The target is a DUF721 domain-containing protein from Gammaproteobacteria. Its binding site consists mostly of β-strands, with a few loop residues alongside.

Target sequence: MAVEFNRVKEGEFLRLLKTRAINKVIANQSTERNKFHVIAIIANTQTAFTVRHGRVDELRTWRLDQLAALLNKHGVTRFDVQMRGYSDSKK

The starting design, an 82-residue minibinder: NELAEAIPANGTIPTDLSSAKAIRRAIRRAKRRIRILKAIRRREGATAEIDYYIPFLEMIIEILRGELPKKEAEEAAEALKQ

Structure prediction before any mutation:
């Protein structure tokens, strides 16, 4: 079953956190040092959401402390952190 | 068209998470889409659309790489049931 990855503005993302059953939240490290994307995967759905900037279609990033504070303010108490630097090839 | 092959018309990216095999396939497909977009950029120059989708696909690949070992473990545990 396919999961659709979507980009939404921050306001919509925060509304989804409040109104949907969330399976997990992931802070994914970006190419910028100390900056992270956020992804929410909706429970029992085919949908995942990340945040884009409102005016331009670019993925939004935060410092991890800022992202944790934002998520905690909206009821998230656990999230996974995925760091870059997995350099070993396992192919 | 080549751009349409790499970027779905509705702007979302469907990704099959149903099995470890499906996740591996989704990673390969996302990498292929990135290769197509990078080739277009080299030939014709960057566009806003290309510059939006490459980082999005890269993020999806990283998410899938993180989910893959979890799915592999689930499948291994299921295979041990007798």
């Amino acid at each position: 079953m396919a999961v659709e990855f979507n980009r939404v503005k921050e306001g919509e993302f925060l509304r989804l956190l409040k109104t949907r059953a969330i399976n997990k939240v992931i802070a994914n490290q970006s190419t910028e040092r100390n900056k992270f994307h956020v992804i929410a995967i909706i429970a029992n759905t085919q949908t995942a959401f990340t945040v884009r900037h409102g005016r331009v279609d670019e993925l939004r990033t935060w410092r991890l402390d800022q992202l944790a504070a934002l998520l905690n303010k909206h009821g998230v108490t656990r999230f996974d952190v995925q760091m870059r630097g997995y350099s070993d090839s396992k192919k | 068209n080549e751009l349409a092959e790499a970027i779905p018309a509705n702007g979302t990216i469907p990704t099959d998470l149903s099995s470890a095999k499906a996740i591996r396939r989704a990673i390969r497909r996302a990498k292929r889409r990135i290769r197509i977009l990078k080739a277009i950029r080299r030939r014709e120059g960057a566009t806003a659309e290309i510059d939006y989708y490459i980082p999005f696909l890269e993020m999806i690949i990283e998410i899938l790489r993180g989910e893959l070992p979890k799915k592999e473990a689930e499948e291994a545990a299921e295979a041990l049931k007798q």

Every structure and binding outcome here is a computational prediction, not a measurement.

In the starting model, the binder's strand pairs backbone to backbone with target V3 and F5. Its third helix lies across a largely hydrophobic patch that includes target F5, I39 and L59. Each design makes one swap in the best design so far.

Binder E5, in the first helix, has no steady contact with the target. Does E5→S send predicted binding up, down, or leave it flat?

Result: Flat. Serine makes no lasting contact either, which probably explains the indifference. E5 stays.

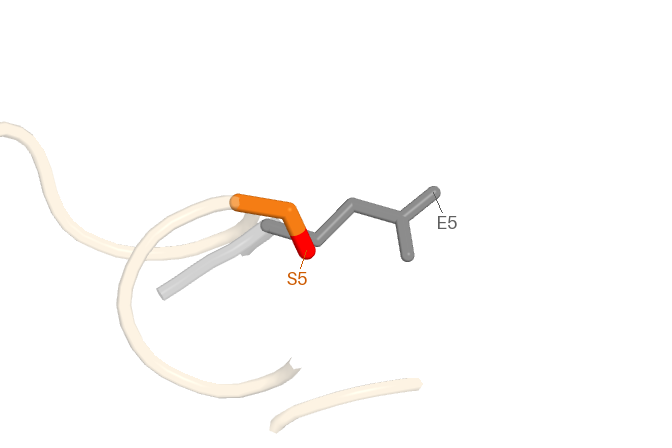
E5→S, with no target residue near enough to draw; close-ups show the old side chain in gray, the new one in orange and target residues in blue. In every panel, a dashed line is a polar contact in that particular model; only those that persist from model to model count as bonds in the text.

Binder I13 sits in the strand, hydrogen-bonded backbone to backbone with target F5. Briefly, what does I13→V do to predicted binding?

Result: Improves it, and V13 is kept. The pairing with F5 persists, while binder Y53 loses a hydrogen bond to target R7. Valine suits strands, but so does isoleucine, and the contacts don't explain the gain.

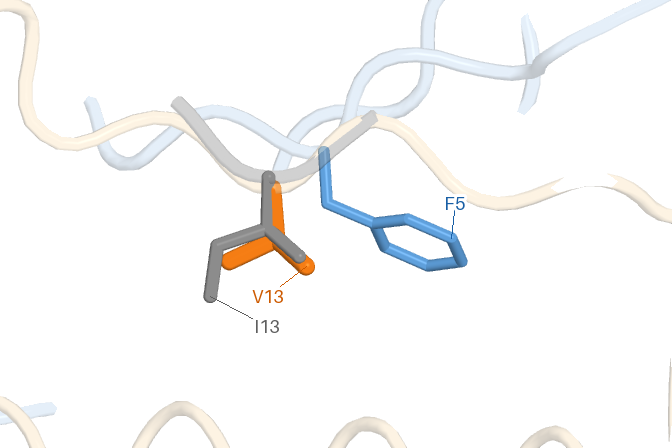
I13→V beside target F5.

In the loop just before the strand, binder T12 now rests against target E4 and hydrogen-bonds to it. Does T12→D favour binding or disfavour it?

Result: Strongly disfavours it, by prediction. The binder no longer has a reliable placement on the target, plausibly because aspartate puts a negative charge beside the acidic E4. The swap is dropped.

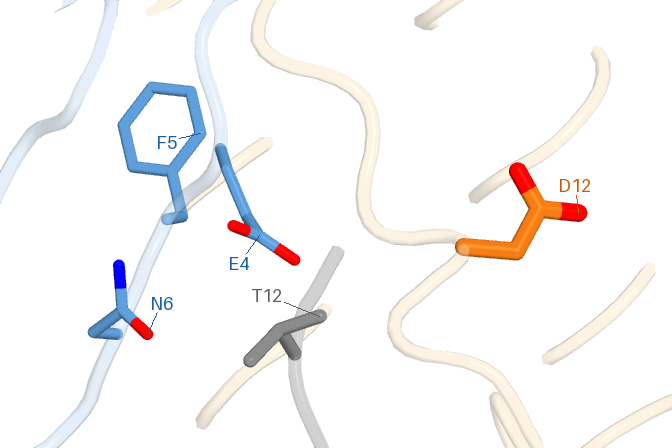
T12→D, laid onto the earlier design's pose, with target E4, F5 and N6.

On the third helix, binder I63 contacts target F5, I26, N28 and I39. If I63→V were made, would binding suffer?

Result: No, it is predicted to improve, and V63 carries forward. Valine gives up I26 but holds the others, and this model shows a backbone hydrogen bond to target Q82. Binder E67 also gains a hydrogen bond to Q82. A smaller hydrophobic side chain may let the helix settle more comfortably.

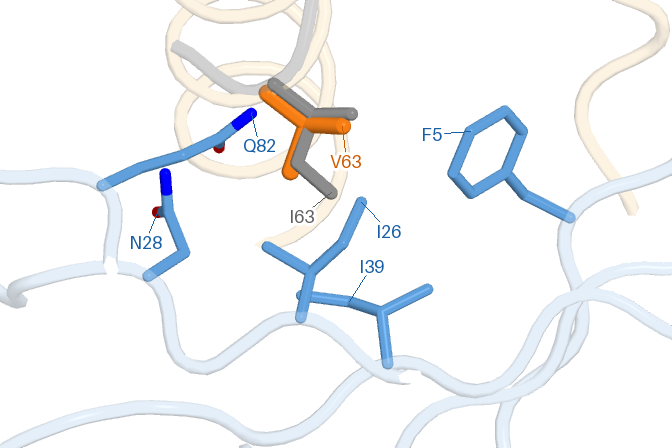
I63→V among target F5, I26, N28, I39 and Q82.

Next door, binder E62 lies against target R84. Is E62→K an improvement or a regression over the best design so far?

Result: A large regression in predicted binding. Lysine only grazes target N28, Q29, T31, Q82 and R84, although binder F56 gains contact with target L59. Repulsion between lysine and R84 is a likely cause. E62 stays.

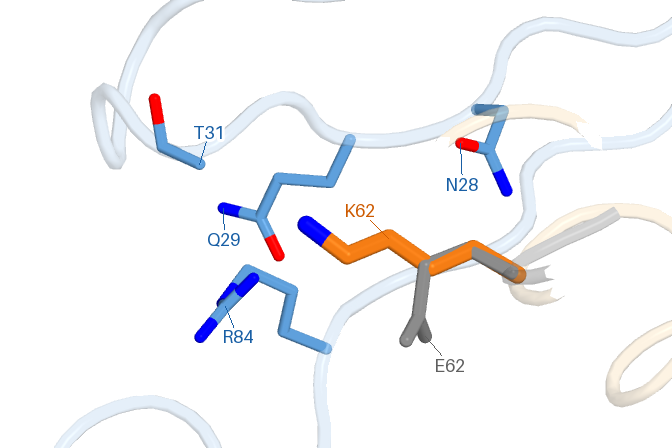
E62→K with target N28, Q29, T31 and R84.

Binder S18, in the loop after the strand, just brushes target M1. Would the binder bind better or worse after S18→L?

Result: Far worse, the prediction says, with no trustworthy bound arrangement. Leucine may be too bulky or greasy for this loop, though so faint an original contact explains little. S18 stays.

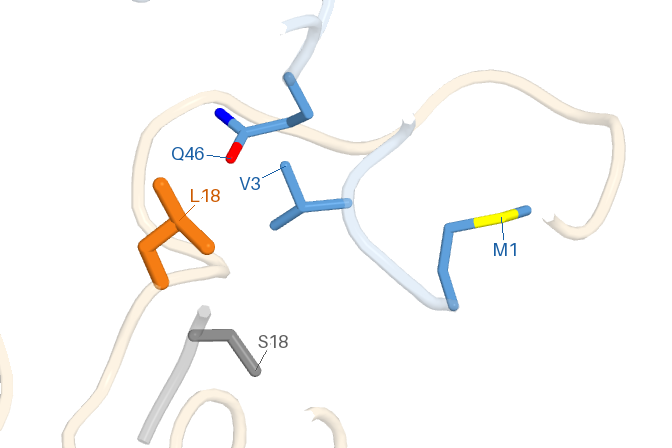
S18→L near target M1, V3 and Q46.

Back before the strand, binder T12 still touches and hydrogen-bonds to target E4. Up, down, or flat: where does T12→K take predicted binding?

Result: Up, so K12 is kept. Lysine lies along target E4 and N6, while binder G11 loses a backbone hydrogen bond to target R7. No salt bridge appears, but a preference for positive charge near E4 would fit both the lysine and aspartate outcomes.

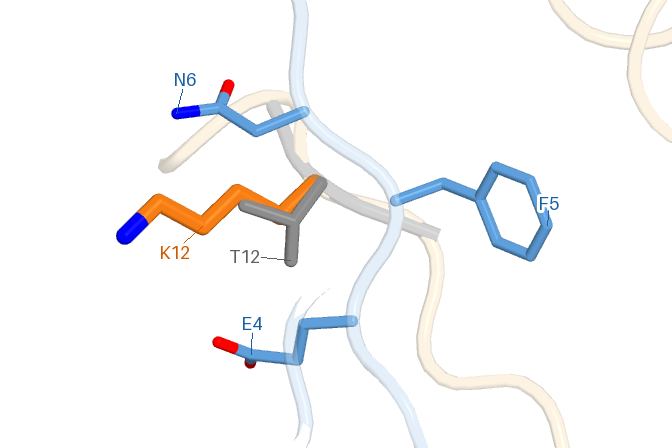
T12→K beside target E4, F5 and N6.

Binder T15, in the strand, pairs with the backbone of target V3 and leans on target F5. In brief, what is the effect of T15→I?

Result: Essentially none on predicted binding. Isoleucine, β-branched like threonine, preserves both interactions, so the hydroxyl seems dispensable. Elsewhere, binder V63 loses touch with target N28, and binder E67 loses its hydrogen bond to target Q82. T15 stays.

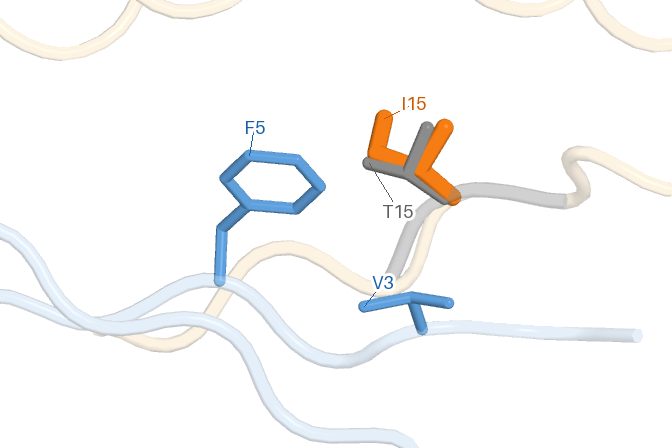
T15→I with target V3 and F5.

From the third helix, binder Y52 rests on the target loop residues V56, D57 and E58. Does Y52→Q favour or disfavour binding?

Result: Disfavours it in the model. Glutamine still reaches D57 and E58 and adds a hydrogen bond to the E58 backbone, but it loses V56. The broad aromatic ring is probably worth more than that new bond, and Y52 remains.

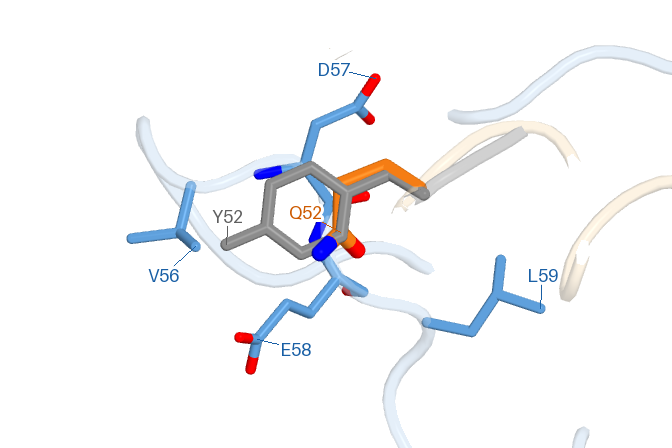
Y52→Q beside target V56, D57, E58 and L59.

Further along that helix, binder I60 sits against target F5. Would binding suffer with I60→T?

Result: Yes, it is predicted to suffer badly, and the binder cannot be placed with confidence. Threonine is smaller and more polar, so it likely covers the phenyl ring poorly. I60 stays.

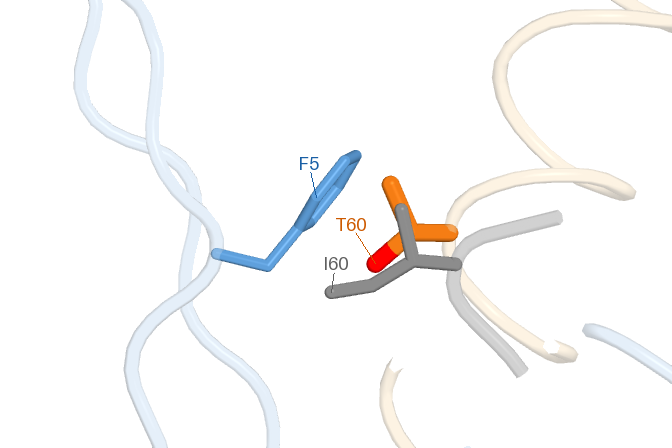
I60→T next to target F5.

Binder V63 nestles against target F5, N28 and I39. In terms of binding, is V63→R an improvement or a regression?

Result: A severe predicted regression, with no convincing complex. A long, charged arginine probably cannot fit a mostly hydrophobic spot where even isoleucine fares worse than valine. V63 remains.

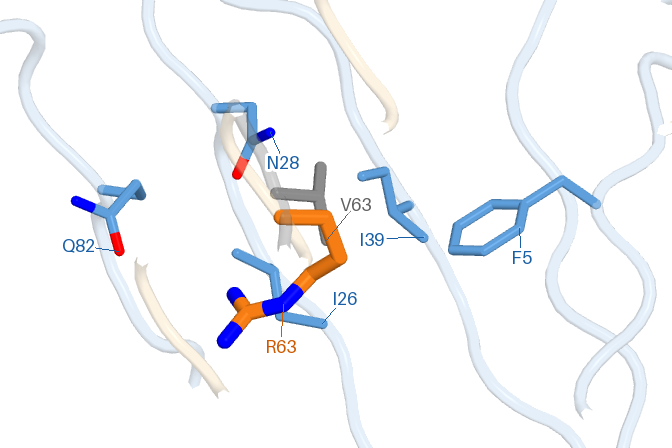
V63→R among target F5, I26, N28, I39 and Q82.

Binder Y53, also on the third helix, lies against target R7. Is binding expected to be better or worse after Y53→E?

Result: Worse, apparently. Glutamate forms a salt bridge with R7, and binder G11 regains its backbone hydrogen bond to that residue. However, binder E62 and V63 lose contact with target R84 and N28, respectively, and binder E67 is no longer near the like-charged target D80. The charge pair seems a poor substitute for a ring against arginine, and the swap is dropped.

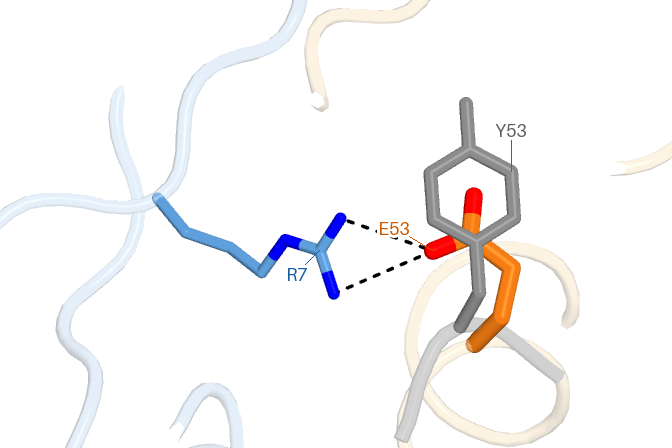
Y53→E beside target R7.

Binder M59 reaches from the same helix to target H37, I39, T50 and L59. Does predicted binding go up, go down, or stay flat with M59→N?

Result: Down, by a long way. The model finds no dependable way to seat the binder. Short, polar asparagine presumably cannot fill the space that flexible, hydrophobic methionine occupies. M59 stays.

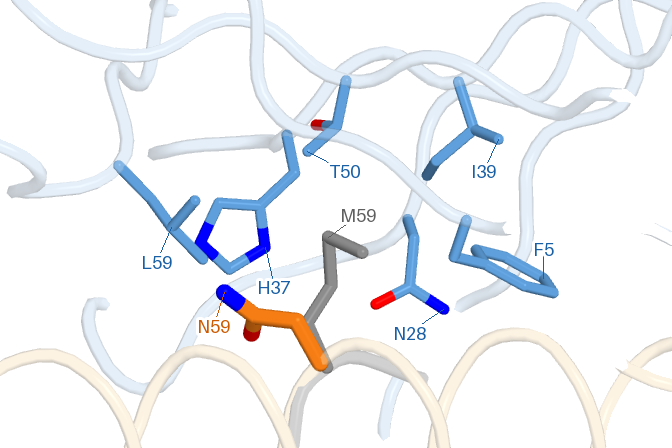
M59→N, laid onto the earlier design's pose, with target F5, N28, H37, I39, T50 and L59.

Binder Y53 still has its ring, and still contacts target R7. Briefly, how does Y53→F affect predicted binding?

Result: Improves it, and F53 is kept. Phenylalanine holds the R7 contact, and binder L17 picks up target M1. Together with the glutamate outcome, this suggests that the ring is what counts. Tyrosine had already lost its hydrogen bond to R7, so its hydroxyl may have had little to offer.

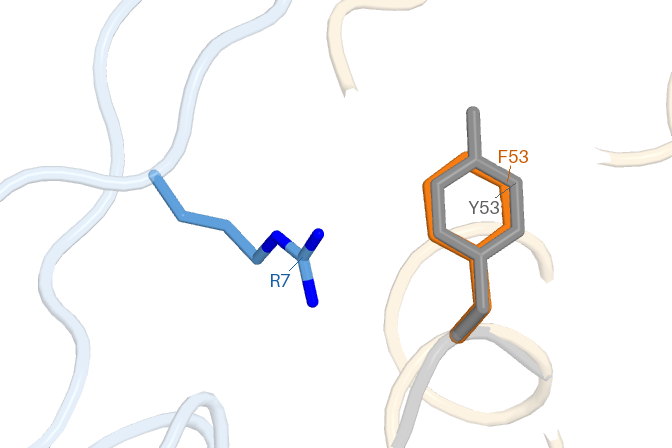
Y53→F beside target R7.

In the strand, binder T15 continues to pair with target V3 and touch target F5. Is binding favoured or disfavoured by T15→Q?

Result: Heavily disfavoured, according to the prediction. Glutamine keeps both local interactions, yet binder L17, E62 and V63 lose their respective contacts with target M1, R84 and N28. Since isoleucine is tolerated here, β-branching may help steady the strand and, through it, the wider interface. T15 stays.

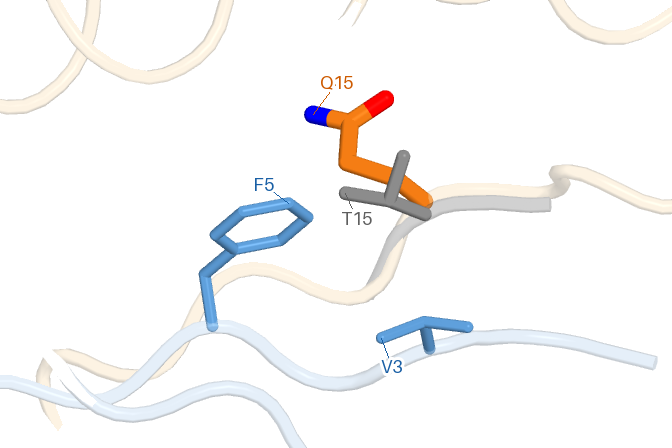
T15→Q with target V3 and F5.

Binder A26, in the second helix, makes no consistent contact with the target. Would the binder do better or worse after A26→S?

Result: Better in predicted binding, so S26 is kept. Serine has no steady target contact either. Binder T15 gains a further hydrogen bond to the backbone of target V3, while binder L17 stops resting against target M1. Any effect is presumably indirect, and the contacts leave its cause unclear.

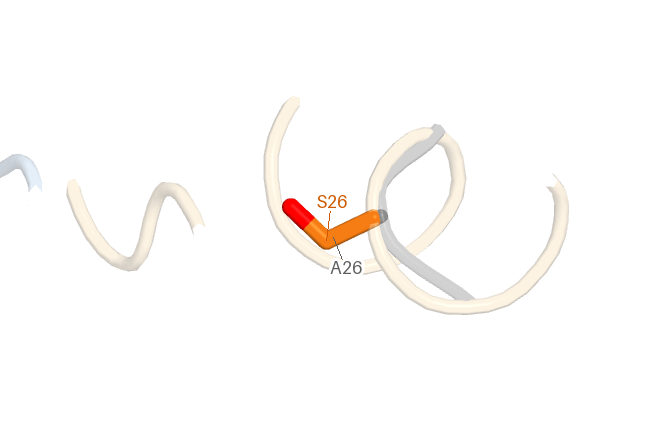
A26→S, with no target residue close enough to show.

On the third helix, binder E62 still meets target R84. Is E62→S an improvement or a regression over the best design so far?

Result: Neither; predicted binding is on par. Serine trades the R84 contact for a hydrogen bond to target N28. A negative charge therefore seems optional here, even though lysine does poorly. E62 stays.

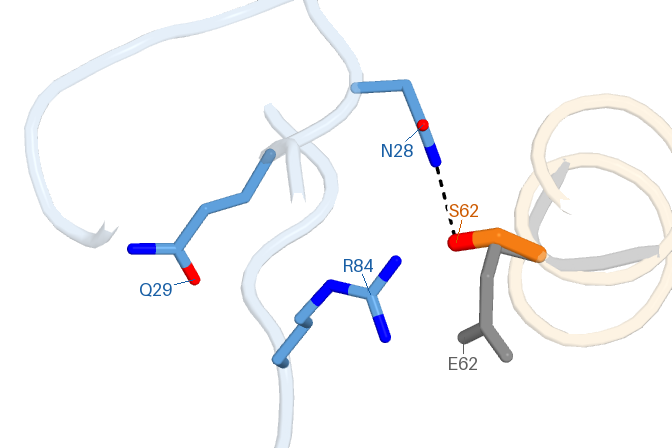
E62→S with target N28, Q29 and R84.

The best design overall combines T12→K, I13→V, A26→S, Y53→F and I63→V. It ranks far above the start in predicted binding, and its interface is modelled with confidence.

Its sequence: NELAEAIPANGKVPTDLSSAKAIRRSIRRAKRRIRILKAIRRREGATAEIDYFIPFLEMIIEVLRGELPKKEAEEAAEALKQ

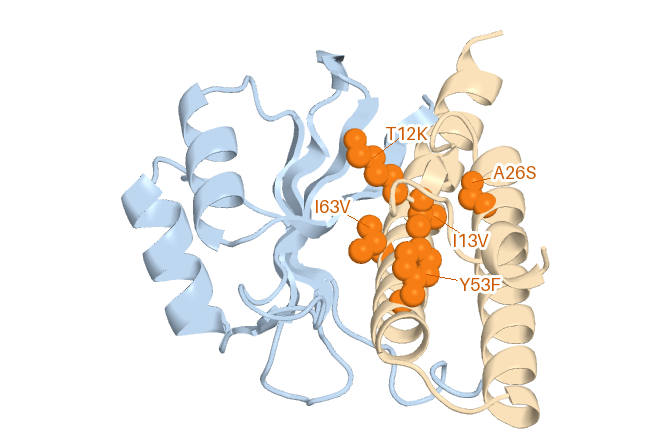
The whole final complex, with the target in pale blue, the binder in pale orange and side chains that differ from the start as orange spheres.

So what does this target want? The predictions favour a binder strand that pairs with target V3 and F5, with β-branched side chains: valine at 13, and threonine or isoleucine at 15. In the flanking loops, they prefer lysine at 12, near target E4, and serine over leucine at 18. Away from the interface, serine beats alanine at 26 for no evident reason.

On the binder's third helix, they favour a hydrophobic face over target F5 and I39, built from M59, I60 and a compact V63, alongside the untested F56. Aromatic rings do best at binder 52, against the target loop from V56 to E58, and at 53, against target R7. Binder E67 and K70 add modelled salt bridges to target K24 and D80, though no swap tests their worth.

The predictions argue against polar or charged replacements on that hydrophobic face, an acid at binder 12, glutamine at 15 and lysine at 62. They also disfavour giving up the ring at 52 or 53, even in exchange for a hydrogen bond or salt bridge.